The starting design was a 70-residue, three-helix minibinder, and its target was a DUF2501 domain-containing protein from Budviciaceae. Every structure and binding change here was predicted by computer, not measured in the lab.

The target: MNLTKTTIALSLLLASAAYAAGESKGGSLAFLTSLIKGGTQAVAAKTMSNAAGVMEYCVKRKLVEATDPENLKNKLKDKLGLSDPKASKQKEYQEYMDGLKGVITLHNNKTLDLNSLGNSALAEKVKSKACDVALSQGINYISK

The starting binder: NDVSEIVKKMIKTADKLLEKLKKELEKSGPDNAERIIEQAKEVIFHRIIAFINALNGDGEEALEILLKLQ

Folding the sequences together gives this model.
């Protein structure tokens, strides 16, 4: 066993466990926790058309809990013009189709493909967070 | 590639390290192994979210912190 590599890995994971026990110092770790809890739009889709597709992906995979998610999906598609038979030739429809495949285009134009993350418990937590954000984006958009 | 490849690698690496840690913890105290592993997963999840936030432009300081932890 390579003790040096194992020690570094264990120290990182043990520091993680100490944080989980509720001890938090000001600075880096507290800032990270605050950023995540503070309602930043982590994993937020750049466009509402992409977010609508991601939300449908999430509903089909049961990664999000929403009251009447089919109605919410349909309202989003109608408001975005994605129900029109000619929509398939529009940029908005391609953004929707990317989301439907589980691909999120972030504000920096990089992509997060939810299918590529695997099915471990940790992967499912990341997917669930992305789906919660997509649902929130959809609800906020309809409310306007 | 994109954020997907980095996040996938972070998850796969974390899963491997957690498996090794679980085996070590079971040797010394199996009653607590599962609880400690679940706590570690929670912290790793938050680090991944912070990384994605930083790439999405919401956390310049968070990205710097993540890079220092490598």

On the binder's first helix, Val3, Val7 and Ile11 lay along target Leu106, Leu112, Leu117 and Leu122, while Ser4 hydrogen-bonded to a target strand. On the second, Glu42 formed a salt bridge with target Lys125, and Phe45 rested against target Lys125, Val126 and Lys129. As we go, residues belong to the binder unless I assign them to the target.

## Round 1

The binder with tyrosine in place of Val3, glutamate in place of Arg47, alanine in place of Leu55 and asparagine in place of Asp58 was predicted to underperform the start badly. It could not be placed reliably. Val3 had nestled against target Leu106 and Lys110, where tyrosine may have been too bulky.

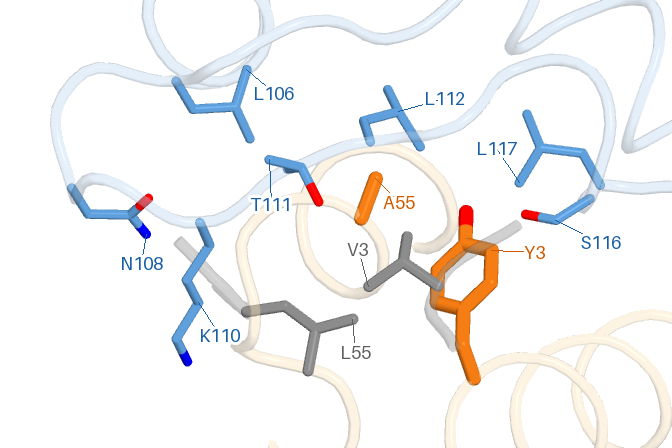
Tyrosine for Val3 and alanine for Leu55 near target Leu106, Asn108 and Lys110, with old side chains gray, new ones orange and target residues blue. Only one of the repeated predictions is pictured each time, with dashes for its possible hydrogen bonds; some don't hold up in repeat predictions, and the text doesn't count them.

## Round 2

All told, the variant with glutamate in place of both Lys8 and Leu18 was expected to bind far more weakly. Its position became uncertain. Lys8 had only grazed target Ser116 and Leu117, and Leu18 had no lasting partner, so the contacts don't explain this.

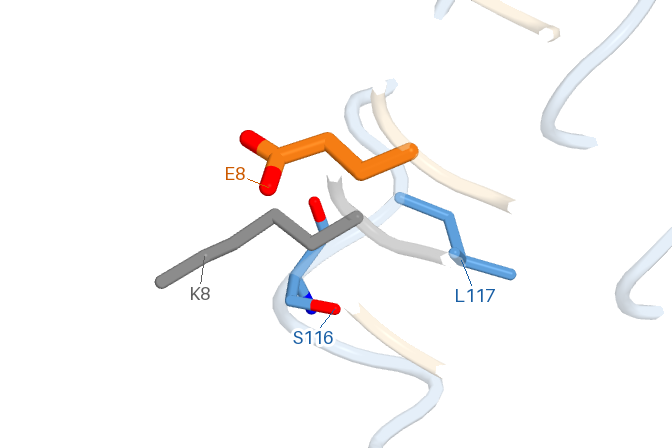
Glutamate for Lys8 beside target Ser116 and Leu117.

## Round 3

On this prediction, proline in place of Ala14, glutamine in place of Glu42, histidine in place of Asn53 and valine in place of Ala62 would make binding much weaker. No dependable complex emerged. Proline may have disrupted the first helix, and neutral glutamine could not keep the salt bridge to target Lys125.

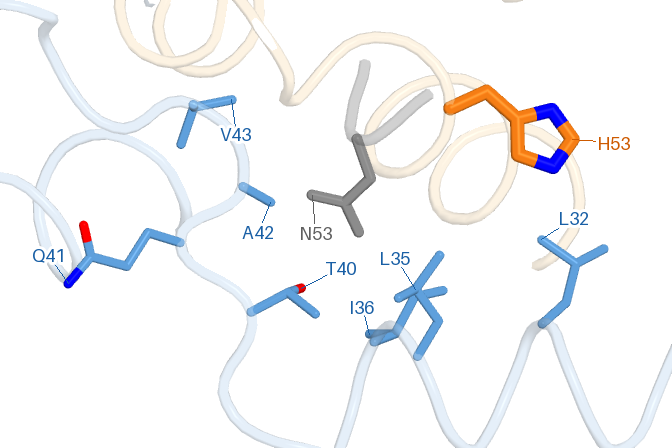
Histidine for Asn53, overlaid on the earlier pose, near target Leu35 and Ala42.

## Round 4

With lysine in place of both Leu18 and Glu42, valine in place of Leu55 and arginine in place of Glu61, predicted binding deteriorated sharply. The binder found no convincing position. One plausible contributor was the reversed charge at position 42, facing target Lys125.

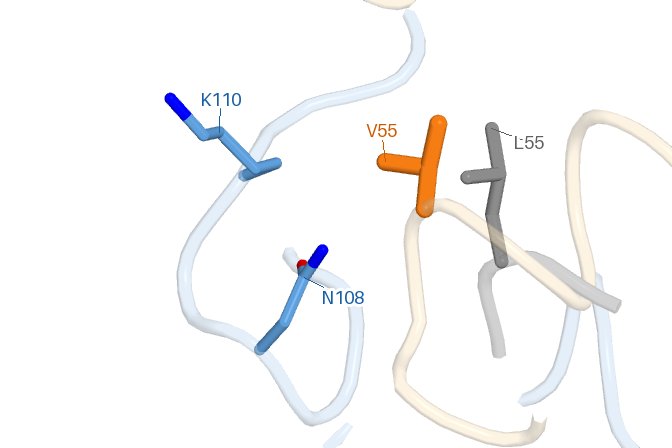
Valine for Leu55 near target Asn108 and Lys110.

## Round 5

Next came asparagine in place of Ser4, leucine in place of Val7, lysine in place of Gln39 and leucine in place of Phe45. This variant should, by prediction, bind far less tightly than the start, still the best design so far. Its placement was unresolved, perhaps because leucine covered target Lys125, Val126 and Lys129 less well than a broad ring had.

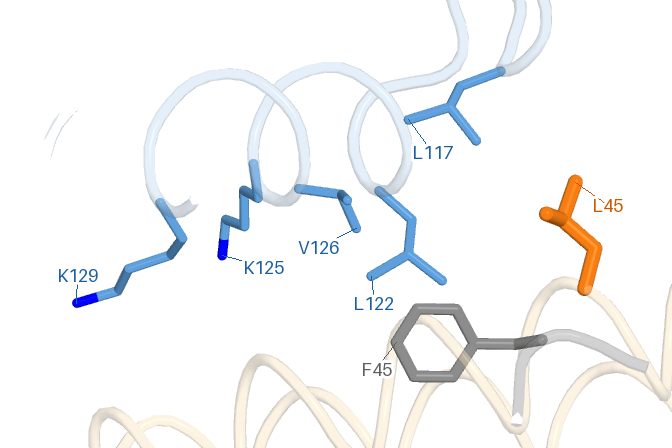
Leucine for Phe45 near target Lys125, Val126 and Lys129.

## Round 6

The binder with glutamine in place of Ser4, arginine in place of Ser28, glutamate in place of Lys41 and valine in place of Asn56 was predicted to outbind the start.

The binder shifted. Val56 traded asparagine's hydrogen bonds for packing against target Leu106, His107 and Asn108. Gln4 held the backbone of target Asp113, while Asn1 took over bonding to target Thr111. Glu41 brushed target Lys125, where a negative charge probably suited better. No swap could be credited alone, and all four were carried forward.

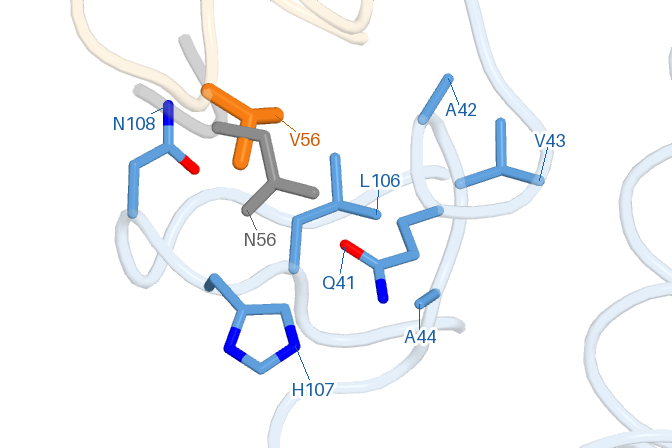
Valine for Asn56 beside target Leu106, His107 and Asn108.

## Round 7

All told, the variant with methionine in place of Glu42, serine in place of Ala50, tyrosine in place of Ile52 and arginine in place of Gln70 was computed to bind far more weakly than the new best. It had no trustworthy placement. Methionine could not pair with the charge of target Lys125, and tyrosine may have crowded target Val43. Gln70 had also supplied a hydrogen bond to target Ser11.

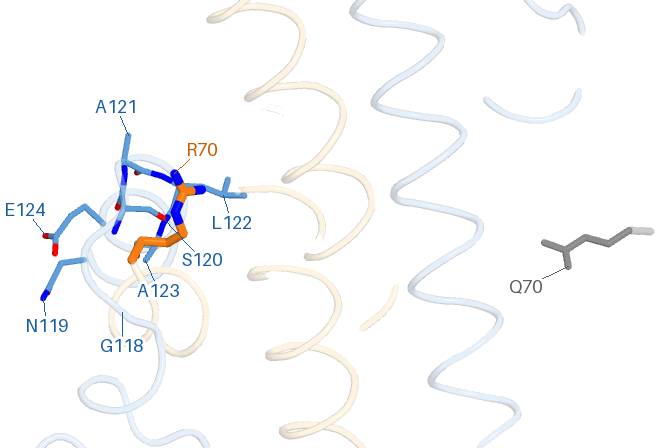
Arginine for Gln70, overlaid on the earlier pose, with target Asn119, Ser120 and Ala121.

## Round 8

On this prediction, leucine in place of His46 and methionine in place of Ile49 would make binding stronger. His46 had made no stable contact, whereas leucine reached target Ile36. Methionine kept isoleucine's contact with target Lys129 and added target Ile36 and Val43. Together, these greasy side chains seemed to cover an underused hydrophobic patch. Both swaps stayed.

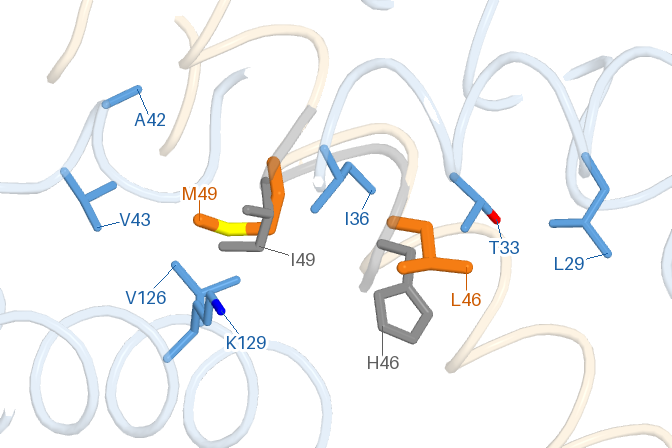
Methionine for Ile49 and leucine for His46 near target Ile36, Val43 and Lys129.

## Round 9

With serine in place of Asp2 and phenylalanine in place of Gln4, modelled binding deteriorated greatly. Serine lost aspartate's salt bridge to target Lys5. Phenylalanine lay against target Leu112, Asp113 and Ser116 and made a backbone bond to target Thr111, but Asn1 lost its bonds there. The added packing apparently could not repay the polar losses.

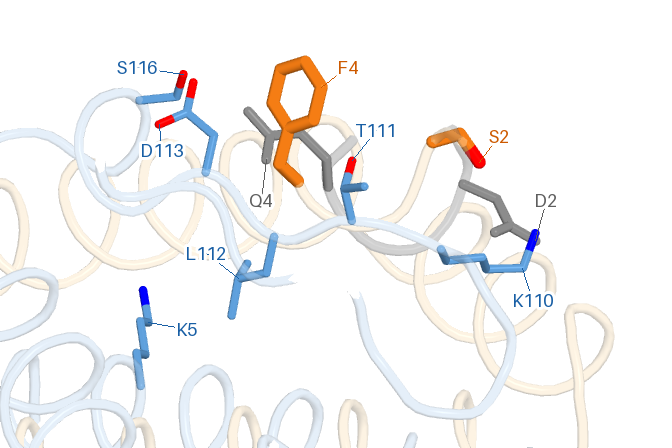
Phenylalanine for Gln4 and serine for Asp2 near target Lys5, Thr111 and Asp113.

## Round 10

The variant with glutamine in place of Asp2, isoleucine in place of Ala14, tryptophan in place of Val56 and threonine in place of Leu69 was expected to bind much less tightly than the best design so far. No clear arrangement emerged. The charge facing target Lys5 was gone again, and tryptophan may have overfilled valine's spot by target Leu106 and Asn108.

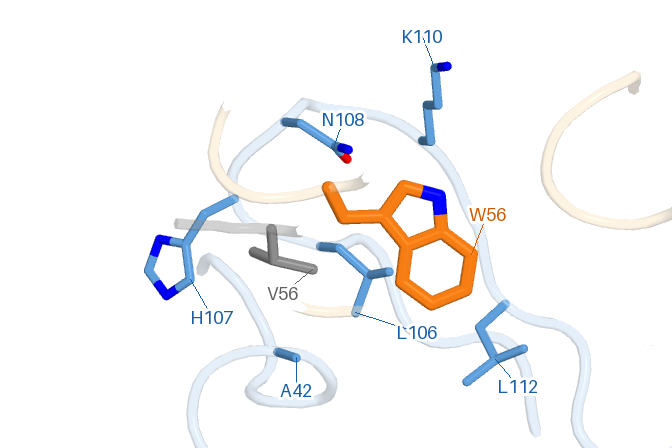
Tryptophan for Val56 near target Leu106, His107 and Asn108.

## Round 11

The binder with arginine in place of Gln4, asparagine in place of Ile11, aspartate in place of Leu17 and lysine in place of Phase45 fell far short of the best design so far in predicted binding. It could not be positioned with any certainty. Ile11, Leu17 and Phase45 had covered target Leu117, Leu13 and Val126 respectively, and burying polar groups there would probably be costly.

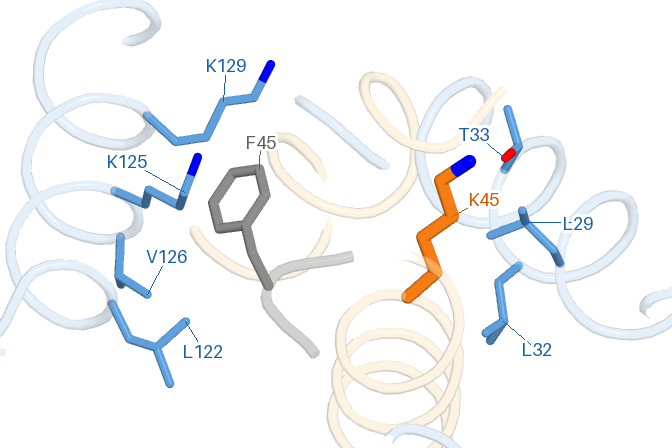
Lysine for Phase45, overlaid on the earlier pose, near target Lys125, Val126 and Lys129.

## Round 12

All told, the variant with threonine in place of Val3, glutamate in place of both Lys8 and Gln39, and glycine in place of Ala14 was predicted to bind more strongly.

Threonine, shaped like valine but carrying a hydroxyl, stayed against target Lys110 and hydrogen-bonded to target Asn108. Glu8 turned simple contact with target Ser116 into a hydrogen bond. Gly14 eased off target Leu13, and position 39 remained peripheral. All four were kept.

Notice that Glu8 also appeared in round 2. That loss may therefore have come from the glutamate at position 18, or from the different surrounding sequence.

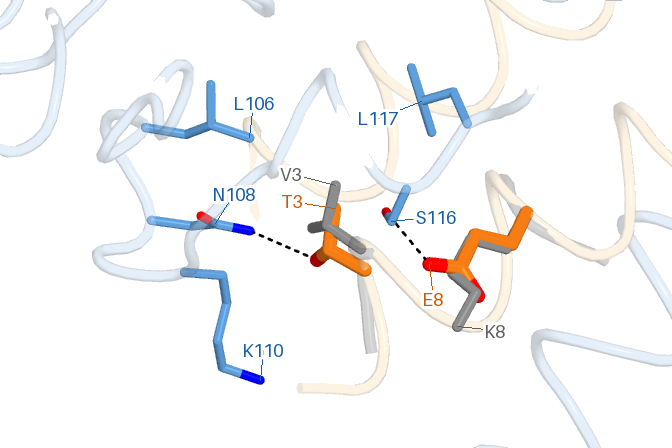
Threonine for Val3 and glutamate for Lys8 near target Asn108, Lys110 and Ser116.

## Round 13

On this prediction, tyrosine in place of Met10, methionine in place of both Ile11 and Phe51, and phenylalanine in place of Ile48 would make binding far weaker. Phe51 had spanned target Lys5, Ile8, Ala9 and Leu12, but methionine only skimmed that alanine, which Tyr10 also let go. Losing grip on this target helix probably outweighed the added packing at positions 11 and 48.

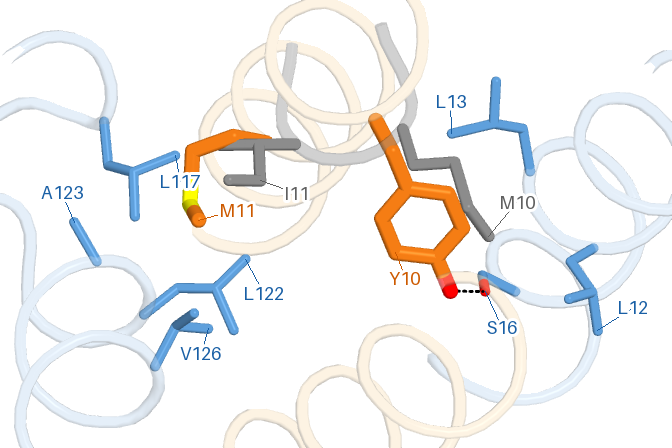
Methionine for Ile11 and tyrosine for Met10 near target Leu13, Leu117 and Leu122.

## Round 14

With alanine in place of Gly14, tyrosine in place of Leu46, methionine in place of Arg47 and phenylalanine in place of Leu69, computed binding deteriorated steeply. The binder moved. Methionine still packed but lacked arginine's hydrogen bonds to target Leu12 and Ser16, while Tyr46 lost target Leu29 and Phe69 lost target Phe31. Alanine, present in earlier best designs, seemed the least likely cause.

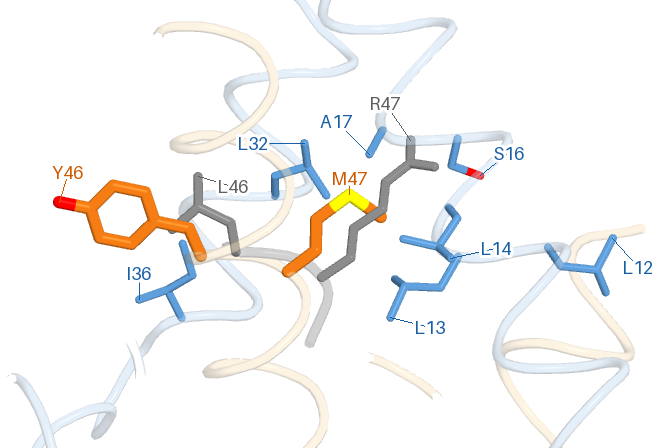
Methionine for Arg47 and tyrosine for Leu46 near target Leu12, Ser16 and Ile36.

## Round 15

The variant with glutamine in place of Asn1 and leucine in place of Ala40, Arg47 and Ile65 was expected to bind far less tightly than the best design so far. In a shifted pose, Leu47 kept only target Leu32, Gln1 lost the hydrogen bonds to target Thr111, and Leu65 left target Phe31. Again, hydrophobic contact seemed a poor substitute for arginine's bonds.

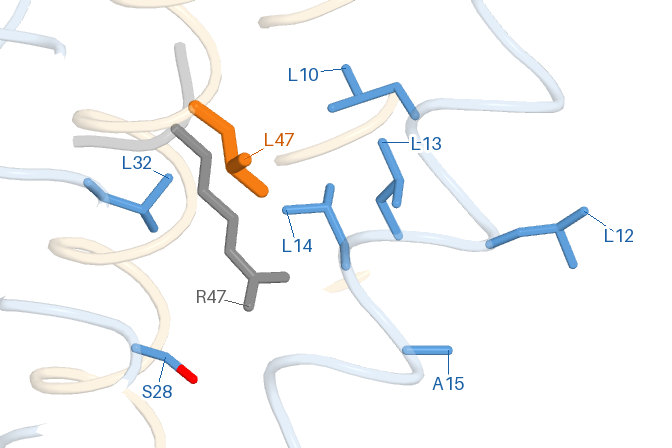
Leucine for Arg47 near target Leu12 and Leu32.

## Round 16

The binder with leucine in place of Ile11 and tryptophan in place of Leu55 was predicted to underperform the best design so far. Leu11 exchanged target Val126 for target Leu122. Trp55 still touched target Lys5 but lost the backbone hydrogen bond to target Asn108, and the bonds from Gln4 and Glu8 to target Ser116 went too. Both swaps stayed hydrophobic, suggesting that shape mattered.

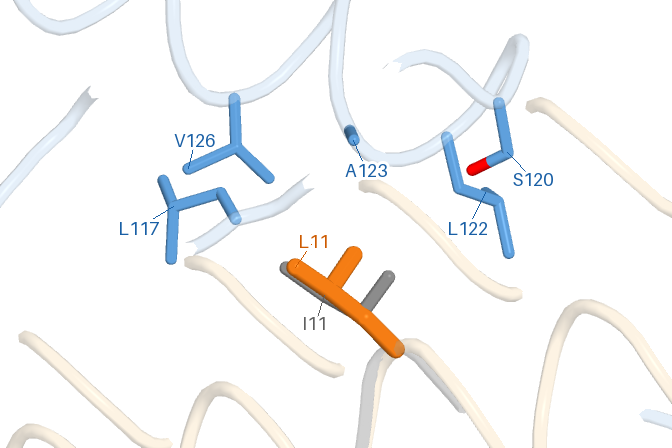
Leucine for Ile11 near target Leu117, Leu122 and Val126.

## Round 17

All told, the variant with arginine in place of Leu17 and glutamine in place of Arg47 was modelled to bind much more weakly. Where it sat was unclear. Arginine brought charge to a position that had faced target Leu13 and Leu14, and glutamine may have been too short to bridge target Leu12 and Ser16.

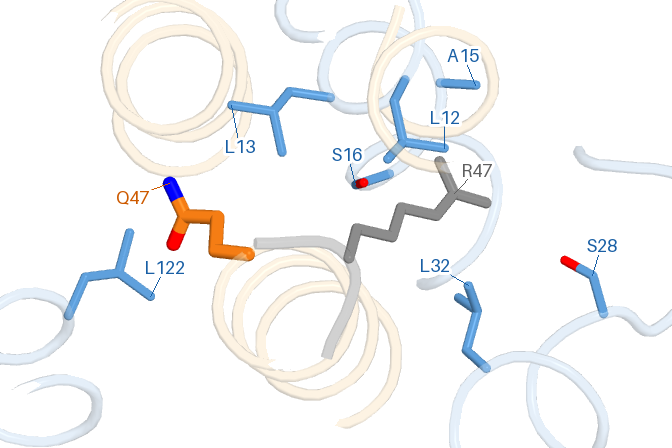
Glutamine for Arg47, overlaid on the earlier pose, near target Leu12, Ser16 and Leu32.

## Round 18

On this prediction, aspartate in place of Thr3, phenylalanine in place of Met10, methionine in place of Arg47 and asparagine in place of Ala50 would make binding far weaker. No reliable complex resulted. Arginine's hydrogen-bonding group was removed once more, and asparagine may have fitted poorly where little Ala50 had met target Leu35.

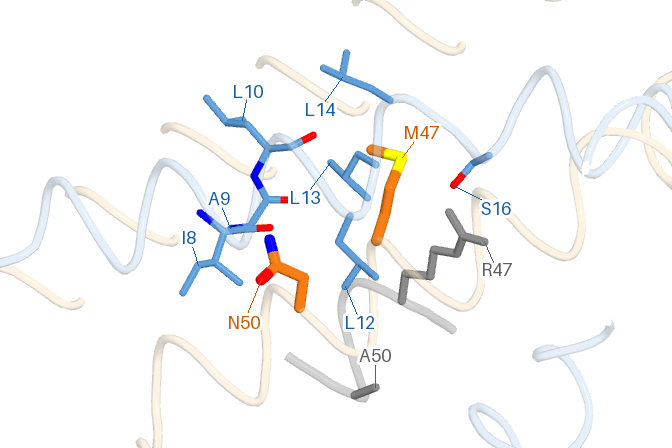
Methionine for Arg47 and asparagine for Ala50, overlaid on the earlier pose, near target Leu12, Leu13 and Ser16.

## What the target wanted

The overall best was the round 12 design, which carried the swaps of rounds 6, 8 and 12 and was predicted to bind far better than the start, with a confidently modelled interface.

Its sequence: NDTQEIVEKMIKTGDKLLEKLKKELEKRGPDNAERIIEEAEEVIFLRIMAFINALVGDGEEALEILLKLQ

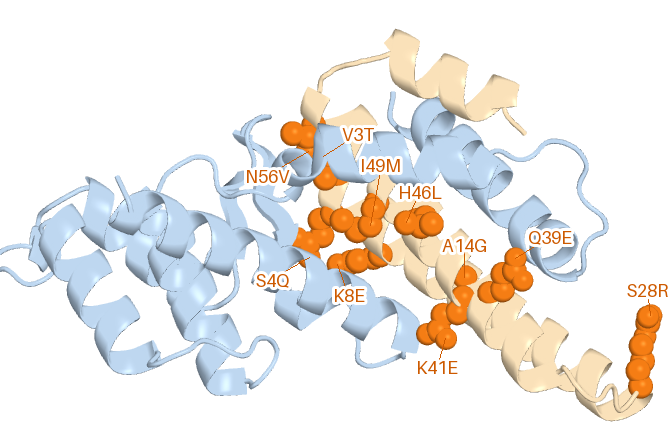
The whole final complex, with the target pale blue, the binder pale orange and side chains changed from the start as orange spheres.

Because swaps always came in groups, each position's preference is an inference. The predictions favored a broad hydrophobic face: Ile11 on target Leu117, Phe45 on target Val126, Leu46 and Met49 on target Ile36, and compact Val56 by target Leu106. Met10, Leu17 and Phe51 extended that face along the target's N-terminal helix.

Around it, they favored matched polar partners: acidic Asp2 and Glu42 opposite target Lys5 and Lys125, and hydrogen bonds from Asn1, Thr3, Gln4 and Glu8 to the target stretch from Asn108 to Ser116. At position 47 they favored arginine, long enough both to pack and to bond with target Leu12 and Ser16.

They disfavored variants that removed those charges, put polar groups on the hydrophobic face, gave up the rings at positions 45 and 51, or introduced large aromatics where smaller side chains already fitted.